The starting design is a 90-residue minibinder that lies across the strands and adjoining loops of its target, an immunoglobulin V-set domain-containing protein from Catarrhini. All structures and binding effects described here are computed, and none has been measured.

Target sequence: MGPLSASLLIFWNSPTTAQVTIEAQPTKVSEGKDVLLLVHNLPKNIAGYIWYKGQIMDLQHYITAYTTDTEMILFGPAYSGRETVYSNASLLIQSVTKNDTGSYTIQIIKRGHRTEGVTGHYTLY

Starting design: QLYKFGGFEITKEENEEILKEMKDNAKELKKLFLEYVYSDENKEEILKKLRKQVKKMSKPTRRLFERVLDGLKNDDSNAEFFVVLLSGLQ

Predicted complex (target, then binder):
Amino acid sequence: MGPLSASLLIFWNSPTTAQVTIEAQPTKVSEGKDVLLLVHNLPKNIAGYIWYKGQIMDLQHYITAYTTDTEMILFGPAYSGRETVYSNASLLIQSVTKNDTGSYTIQIIKRGHRTEGVTGHYTLY
Amino acid sequence: QLYKFGGFEITKEENEEILKEMKDNAKELKKLFLEYVYSDENKEEILKKLRKQVKKMSKPTRRLFERVLDGLKNDDSNAEFFVVLLSGLQ
Repeated sequence: MGPLSASLLIFWNSPTTAQVTIEAQPTKVSEGKDVLLLVHNLPKNIAGYIWYKGQIMDLQHYITAYTTDTEMILFGPAYSGRETVYSNASLLIQSVTKNDTGSYTIQIIKRGHRTEGVTGHYTLY
Repeated sequence: QLYKFGGFEITKEENEEILKEMKDNAKELKKLFLEYVYSDENKEEILKKLRKQVKKMSKPTRRLFERVLDGLKNDDSNAEFFVVLLSGLQ
């Protein structure tokens, strides 16, 4: 039980000590158009990113995940086929529909961190 | 449709297979990745167990995790990353 159980709690419940900001371009998007969710104030030493649909980091709702060391993108259960993640963590959503509205969360995993992550939240209307 | 992974591409079907195998093996892979990160003296033994588990997987999933495992000796940050990801796919 020992260290393994403690490590799981750290990863699952890692406290957020910093947040990045997310800007939509355009700020208001019409159905059928593209929107880019730009991430500002990215920390250094990033191991990867996970984008989620929703306000909580529920991995049943993850859209894409990107790892910097392996340069791999993994597409999750919420991936619609219209999302692209970039090396700067921004998320492009093409041909926006009503189903794309709502909250988006990015979770950034820093290298060498055992307890902390960096998050950002945005709500697309 | 082709999904891009930085330096190479996979098909949609390969991606679905990777997700399925990650989900099916999530508990054991998480356990071994966590043990690797927090072990002071058994890292090589744990790595051998990881490689054995990964060897049983289909080609696209094996390709993914062999790259991850090859990098762990230099930087174990990807082990932590995959613990987070695997925890949500169960």

The binder's fourth helix sets F81 against target G48, I50, A65, T67 and I109, with binder L85 and L89 farther along at target Y62. In the preceding loop, binder D75 forms a salt bridge with target R111 but also lies near the like charge of target D69. The first strand and the first and third helices cover the target stretch from T70 to Y79. Each mutant is made from, and compared with, the best design so far, called the baseline.

Our calculations indicate that G6S+S77Y+S87M disfavors complex formation. In the baseline, binder G6 and S77 hydrogen-bond to the backbone of target E71 and G112, respectively, and S87 grazes target L59. Larger side chains may crowd these sites, but the mutant has no reliable modeled placement to confirm it.

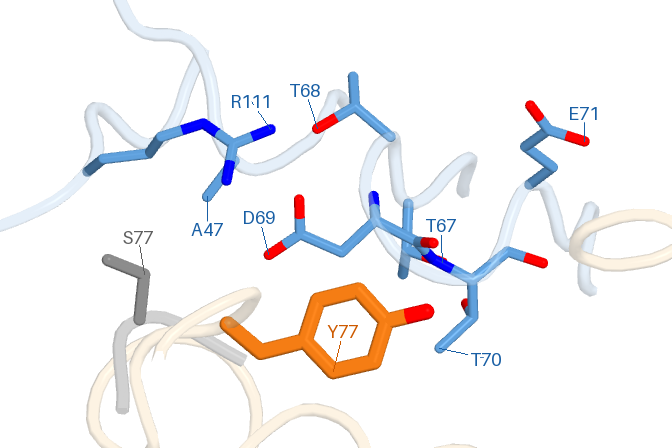
S77Y overlaid on the earlier pose near target D69 and R111, with the old side chain gray, the new one orange and target residues blue. These views use one predicted model apiece and draw its polar contacts as dashes; the text goes by what most predictions agree on, which may be fewer bonds.

Per the model, D76S+G88V probably boosts affinity greatly. Binder G88, in the fourth helix, offers a backbone hydrogen bond to target Q60, whereas valine rests against target Y52 and D58. Loop position 76 has no lasting contact in either form, though neighboring S77 gains a hydrogen bond to target D69. Added packing and one less negative charge may both contribute. This mutant becomes the baseline.

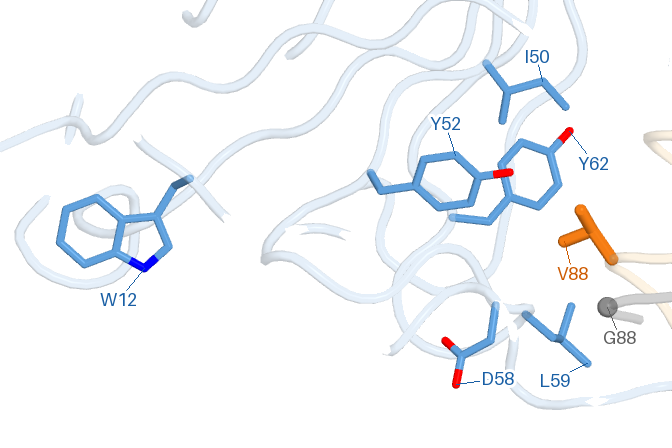
G88V among target Y52, D58, L59 and Y62.

On a quick computational pass, L85V seems to hurt binding. Leucine reaches from the fourth helix to target I50 and Y62, while the shorter valine only brushes I50. This hydrophobic patch apparently needs a side chain of sufficient length.

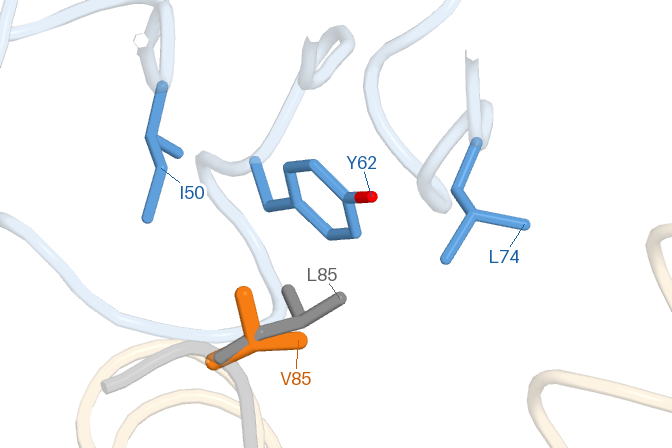
L85V beside target I50, Y62 and L74.

Our calculations indicate that L19F+E80R strongly disfavors complex formation. In the first helix, phenylalanine extends leucine's contacts with target L74 and G76 to L59, Y62, F75 and P77. In the fourth, arginine keeps glutamate's hydrogen bond to the target G112 backbone. Yet binder S77 loses target D69, and binder L89 loses target Y62. The ring may disturb neighboring packing, or the positive charge may sit poorly near target R111.

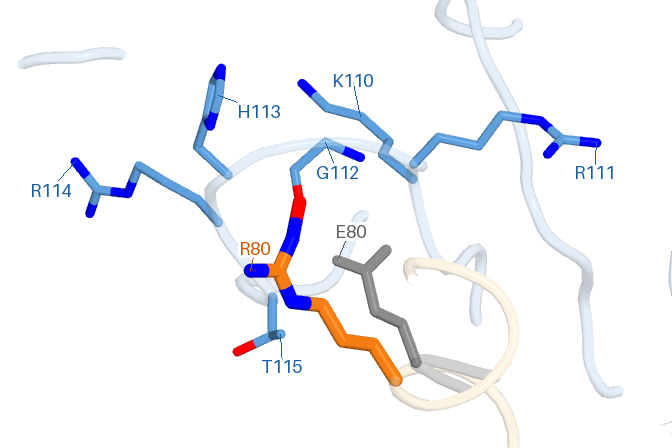
E80R beside target R111, G112, H113 and T115.

Per the model, L64F+F81R+L85V probably lowers affinity sharply. No dependable pose emerges, so only the old contacts offer clues. Binder L64, in the third helix, touches target M72, and F81 covers target G48, I50, T67 and I109. A charge on that largely nonpolar surface is plausibly costly, although L85V is already unfavorable alone.

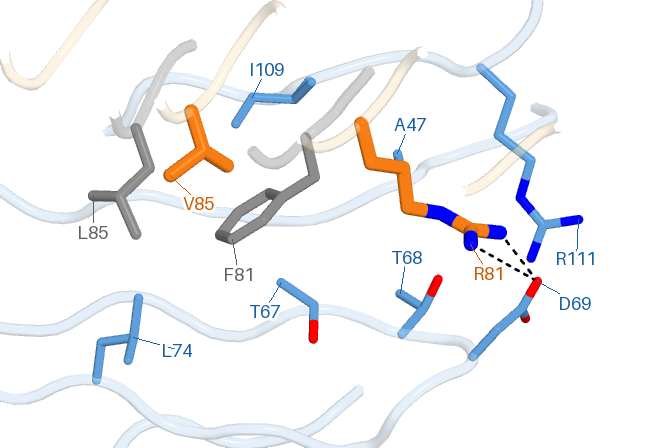
F81R and L85V with target A47, T67, L74 and I109.

A quick calculation on L19K+N78L suggests that it badly hurts binding. Binder L19 lies against target L74 and G76, while N78, early in the fourth helix, skirts target A47, T67, D69 and T70. The pair puts charge at a nonpolar contact and hydrocarbon by a polar loop. Either could be a mismatch, but the mutant's pose is too uncertain to tell.

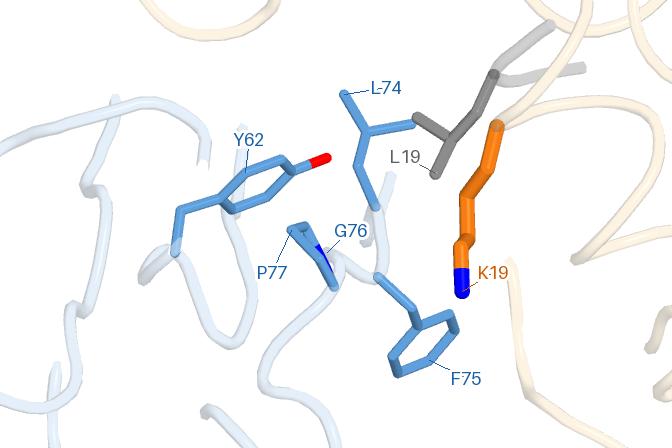
L19K near target L74, F75, G76 and P77.

Our calculations indicate that M22W+F82P disfavors complex formation. Binder position 22, in the first helix, loses target L74, and position 82 loses its light touch on target T67 and M72. The salt bridge from binder D75 to target R111 also goes. Proline lacks the amide hydrogen that helices use for backbone bonding, so it may distort the fourth helix.

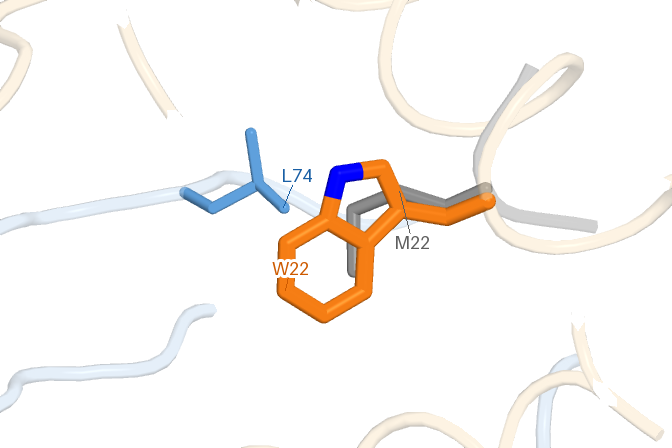
M22W near target L74.

Per the model, L64R probably boosts affinity. Leucine touches only target M72; arginine keeps that contact, lies along target E71 and hydrogen-bonds to its backbone. A long aliphatic stem with a polar tip seems suited to this mixed surface. The pose also shifts, bringing binder F5 onto target Y66, T70 and T84 and separating binder D75 from target D69. L64R joins the baseline.

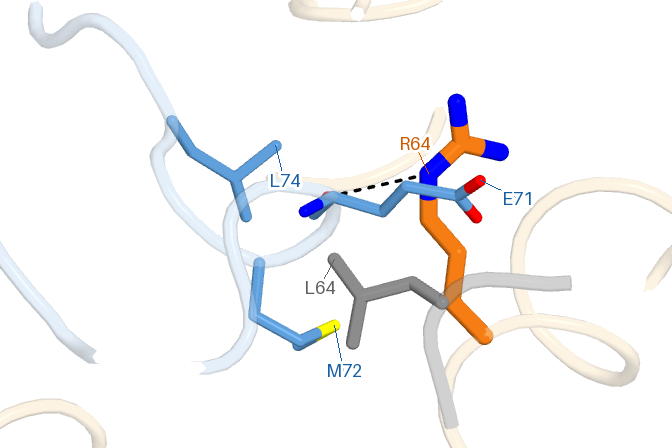
L64R beside target E71, M72 and L74.

On a quick computational pass, E80Q seems binding-neutral. Glutamate's contact with target R111 and hydrogen bond to the G112 backbone give way to a contact between glutamine and target I109. The charge at binder position 80 therefore appears dispensable. The baseline retains E80.

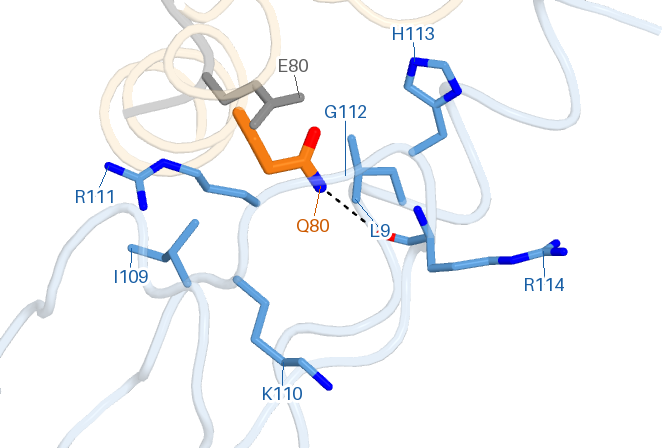
E80Q near target I109, R111 and G112.

Our calculations indicate that V88I disfavors complex formation. Isoleucine keeps target Y52 and D58 and adds Y62, but lacks the backbone hydrogen bond that valine now makes with target L59. Binder R64 also loses its bond to target E71. One extra carbon may be enough to change how the helix is seated.

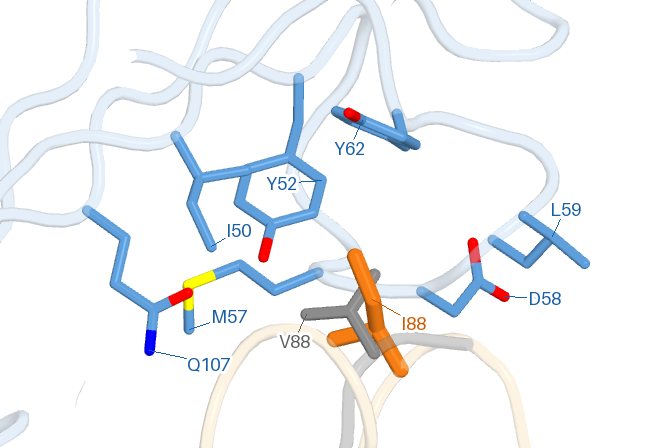
V88I among target Y52, D58, L59 and Y62.

Per the model, F8M+E80W+F81Y probably lowers affinity greatly. Binder position 8, in the second strand, loses target E71, and tryptophan trades target R111 and G112 for S7 and R114. Tyrosine retains most of the contacts of binder F81 and bonds to the target Y66 backbone. The pose shifts and binder R64 loses its hydrogen bond, so the added bulk may be accommodated at a cost elsewhere.

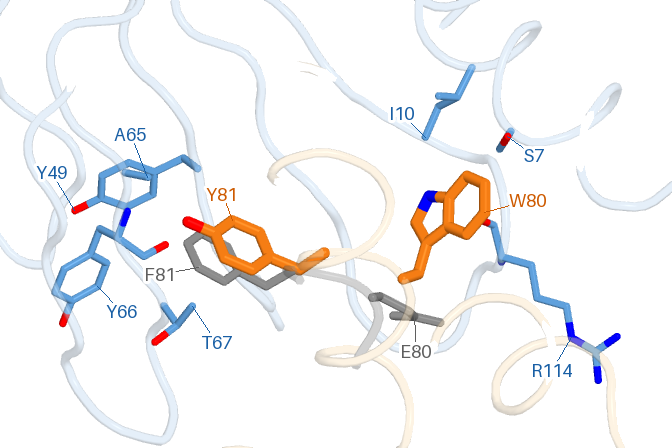
F81Y and E80W with target S7, Y66, T67 and R114.

A quick calculation on F5D+E80V suggests little change in binding. In a shifted pose, binder position 5 in the first strand leaves target Y66, T70 and T84 for M72 and F75 and gains a hydrogen bond to the I73 backbone. Valine meets target L8 and T115 instead of R111 and G112. Gains and losses may cancel, and the baseline stands.

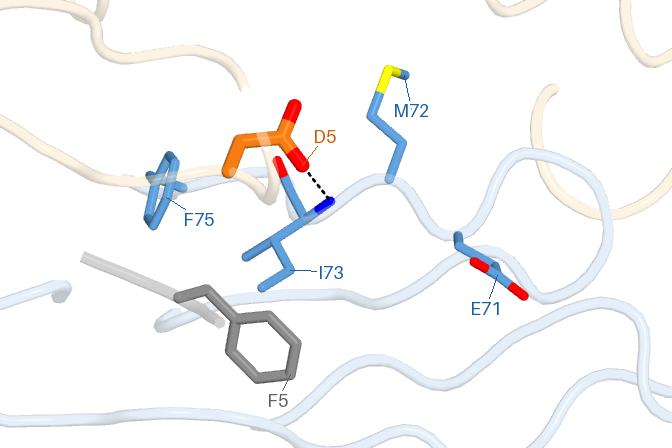
F5D near target M72, I73 and F75, with the old binder overlaid on the new pose.

Our calculations indicate that L19F+E80N+L85G strongly disfavors complex formation. The mutant cannot be placed with confidence. In the baseline, binder L19 meets target L74, E80 meets target R111 and G112, and L85 spans target I50 and Y62. Glycine removes that spanning side chain and tends to weaken helices, making it a plausible contributor.

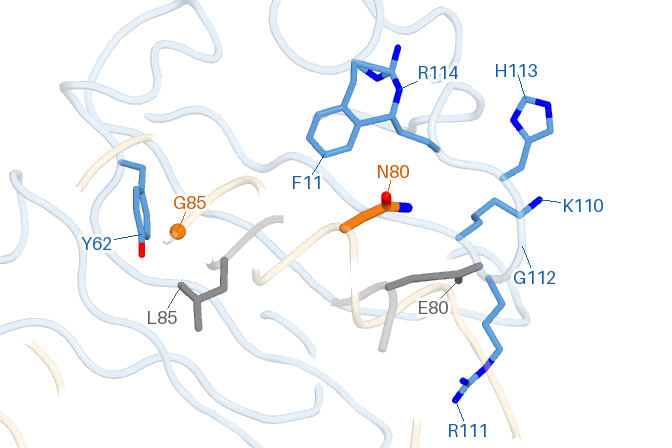
E80N and L85G with target Y62, R111 and G112.

Per the model, I10L probably lowers affinity. Isoleucine in the binder's second strand rests on target F75, whereas leucine only skims target I73 and L74. Nearby binder F5 and F8 lose contacts too. The two side chains are isomers, so shape is the likely cause, perhaps together with the preference of strands for beta-branched residues.

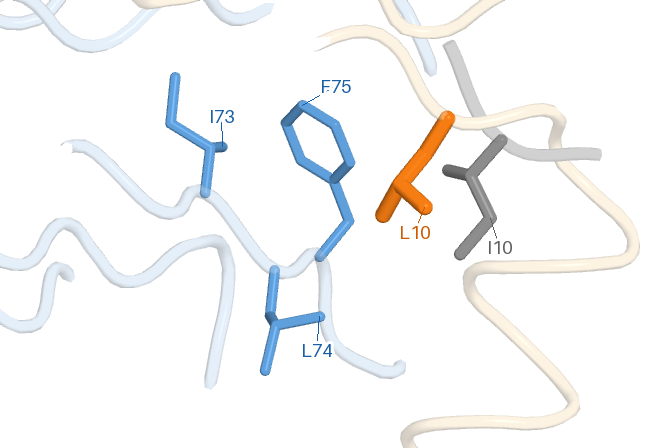
I10L beside target I73, L74 and F75.

On a quick computational pass, L19G+R64N seems to hurt binding severely. Glycine gives up target L74, and asparagine keeps none of arginine's contacts with target E71 and M72. The binder shifts and its K4 forms a salt bridge with target E71, apparently too little compensation for losing contacts on two helices.

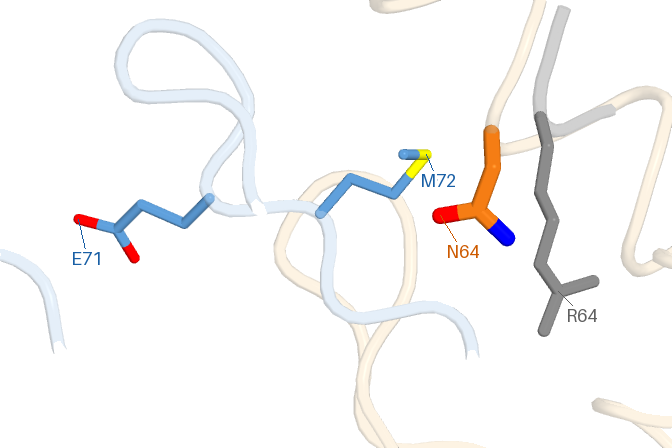
R64N near target E71 and M72.

Our calculations indicate that R64E+E80A disfavors complex formation. In a shifted pose, binder E64 still touches target M72 but hydrogen-bonds to T70 instead of the E71 backbone. Alanine exchanges target R111 and G112 for T115. An acid near target E71 may be unfavorable, though its effect is not isolated here.

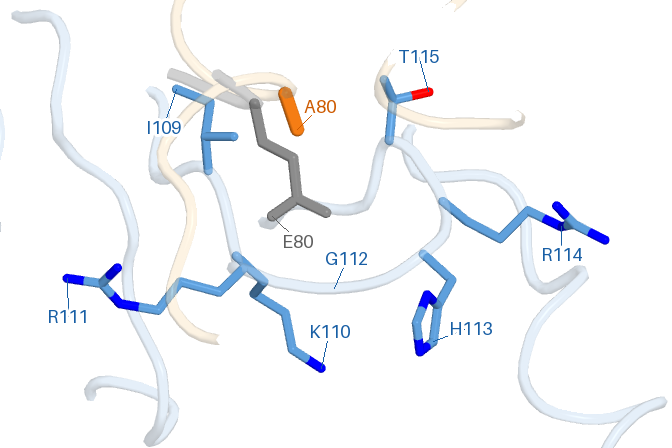
E80A beside target R111, G112 and T115.

Per the model, F5S+V88Y probably lowers affinity sharply. Serine keeps target I73 and adds F75, but loses Y66, T70 and T84. Tyrosine reaches target M57 and Q107, abandoning valine's place on Y52 and D58 and the backbone bond to L59. Together with V88I, this suggests limited room at binder position 88.

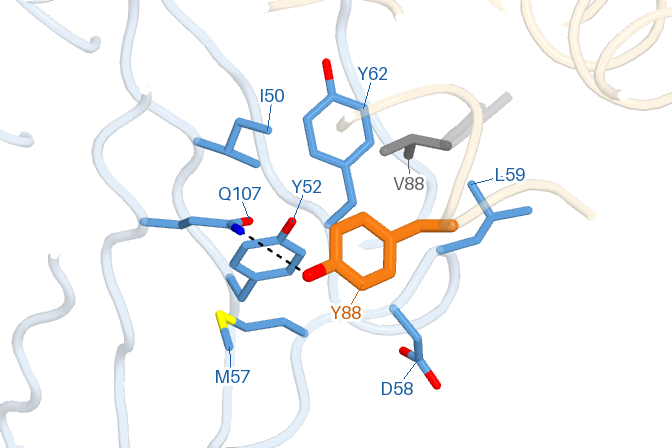
V88Y among target Y52, M57, D58 and Q107.

A quick calculation on D75G+N78D+L85Y suggests that it helps binding. Tyrosine keeps leucine's contacts with target I50 and Y62, extends to A65 and L74, and hydrogen-bonds to Y62. Binder D78 bonds to target T70, where asparagine made only glancing contacts, while G75 gives up the salt bridge to target R111. The pose shifts as well. Fuller coverage of the hydrophobic patch and the new polar contacts may share the credit. All three mutations enter the baseline.

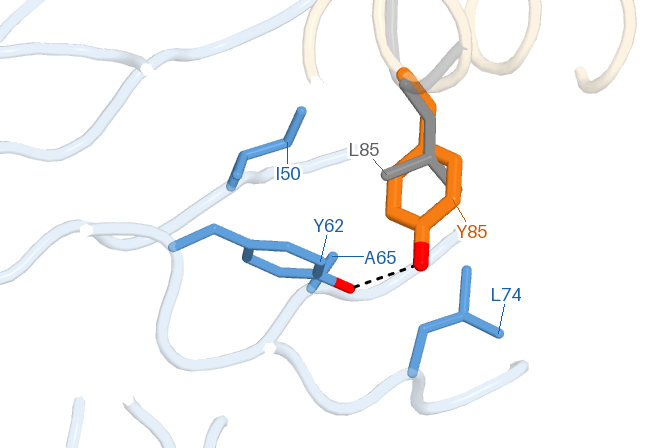
L85Y among target I50, Y62, A65 and L74.

Our calculations indicate that Y38E+R64L is neutral toward complex formation. Binder position 38, in the first helix, touches target H113 with either side chain, and position 64 moves from target M72 to L74. In this baseline arginine already lacks its hydrogen bond to target E71, which may explain why leucine now serves about as well. Neither mutation is kept.

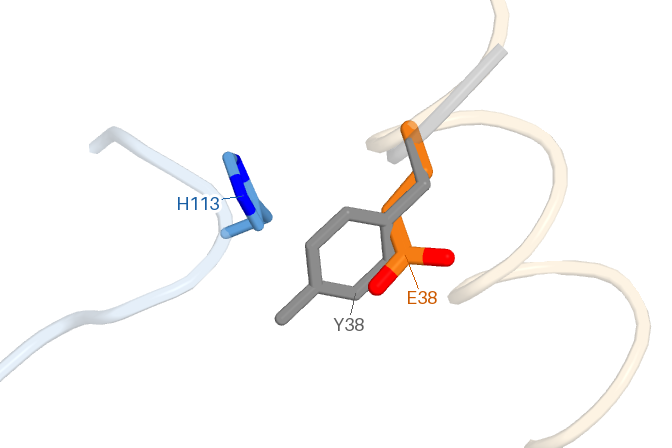
Y38E beside target H113.

The best design overall carries L64R+D75G+D76S+N78D+L85Y+G88V. It is predicted to bind far better than the starting design, through a confidently modeled interface.

Final design: QLYKFGGFEITKEENEEILKEMKDNAKELKKLFLEYVYSDENKEEILKKLRKQVKKMSKPTRRRFERVLDGLKNGSSDAEFFVVYLSVLQ

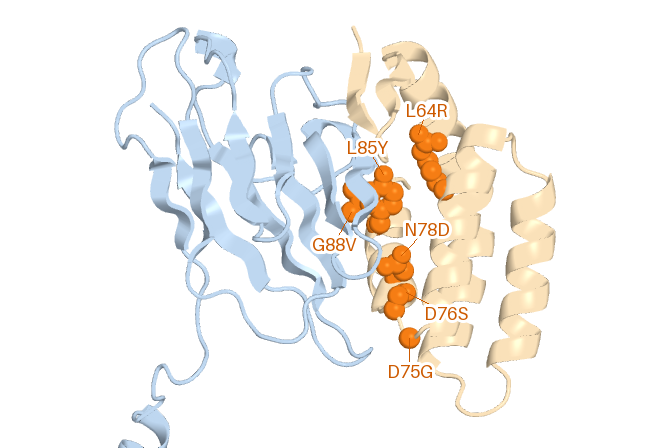
The final complex, with the target pale blue, the binder pale orange and side chains that differ from the start as orange spheres.

The predictions favor a binder whose fourth helix lays well-sized hydrophobic side chains across the target's strands. Binder F81 covers the patch around target G48, I50, T67 and I109. Position 85 needs reach, and the best design uses tyrosine both to pack and to hydrogen-bond at target Y62. Position 88 does best with a compact valine against target Y52 and D58. At the start of the helix, small polar residues, binder S77 and D78, bond to target D69 and T70.

Along the target stretch from E71 to P77, the models prefer binder I10 and L19, with arginine or, depending on the pose, leucine at position 64. Binder positions 5, 38 and 80 accept some substitutions with little predicted change. The clearest things to avoid, each shown by a single mutation, are shortening position 85, enlarging valine 88 and altering the branching at position 10. Combined mutants also caution against a charge at 81, replacing leucine 19, a short polar or acidic residue at 64, and proline within the fourth helix.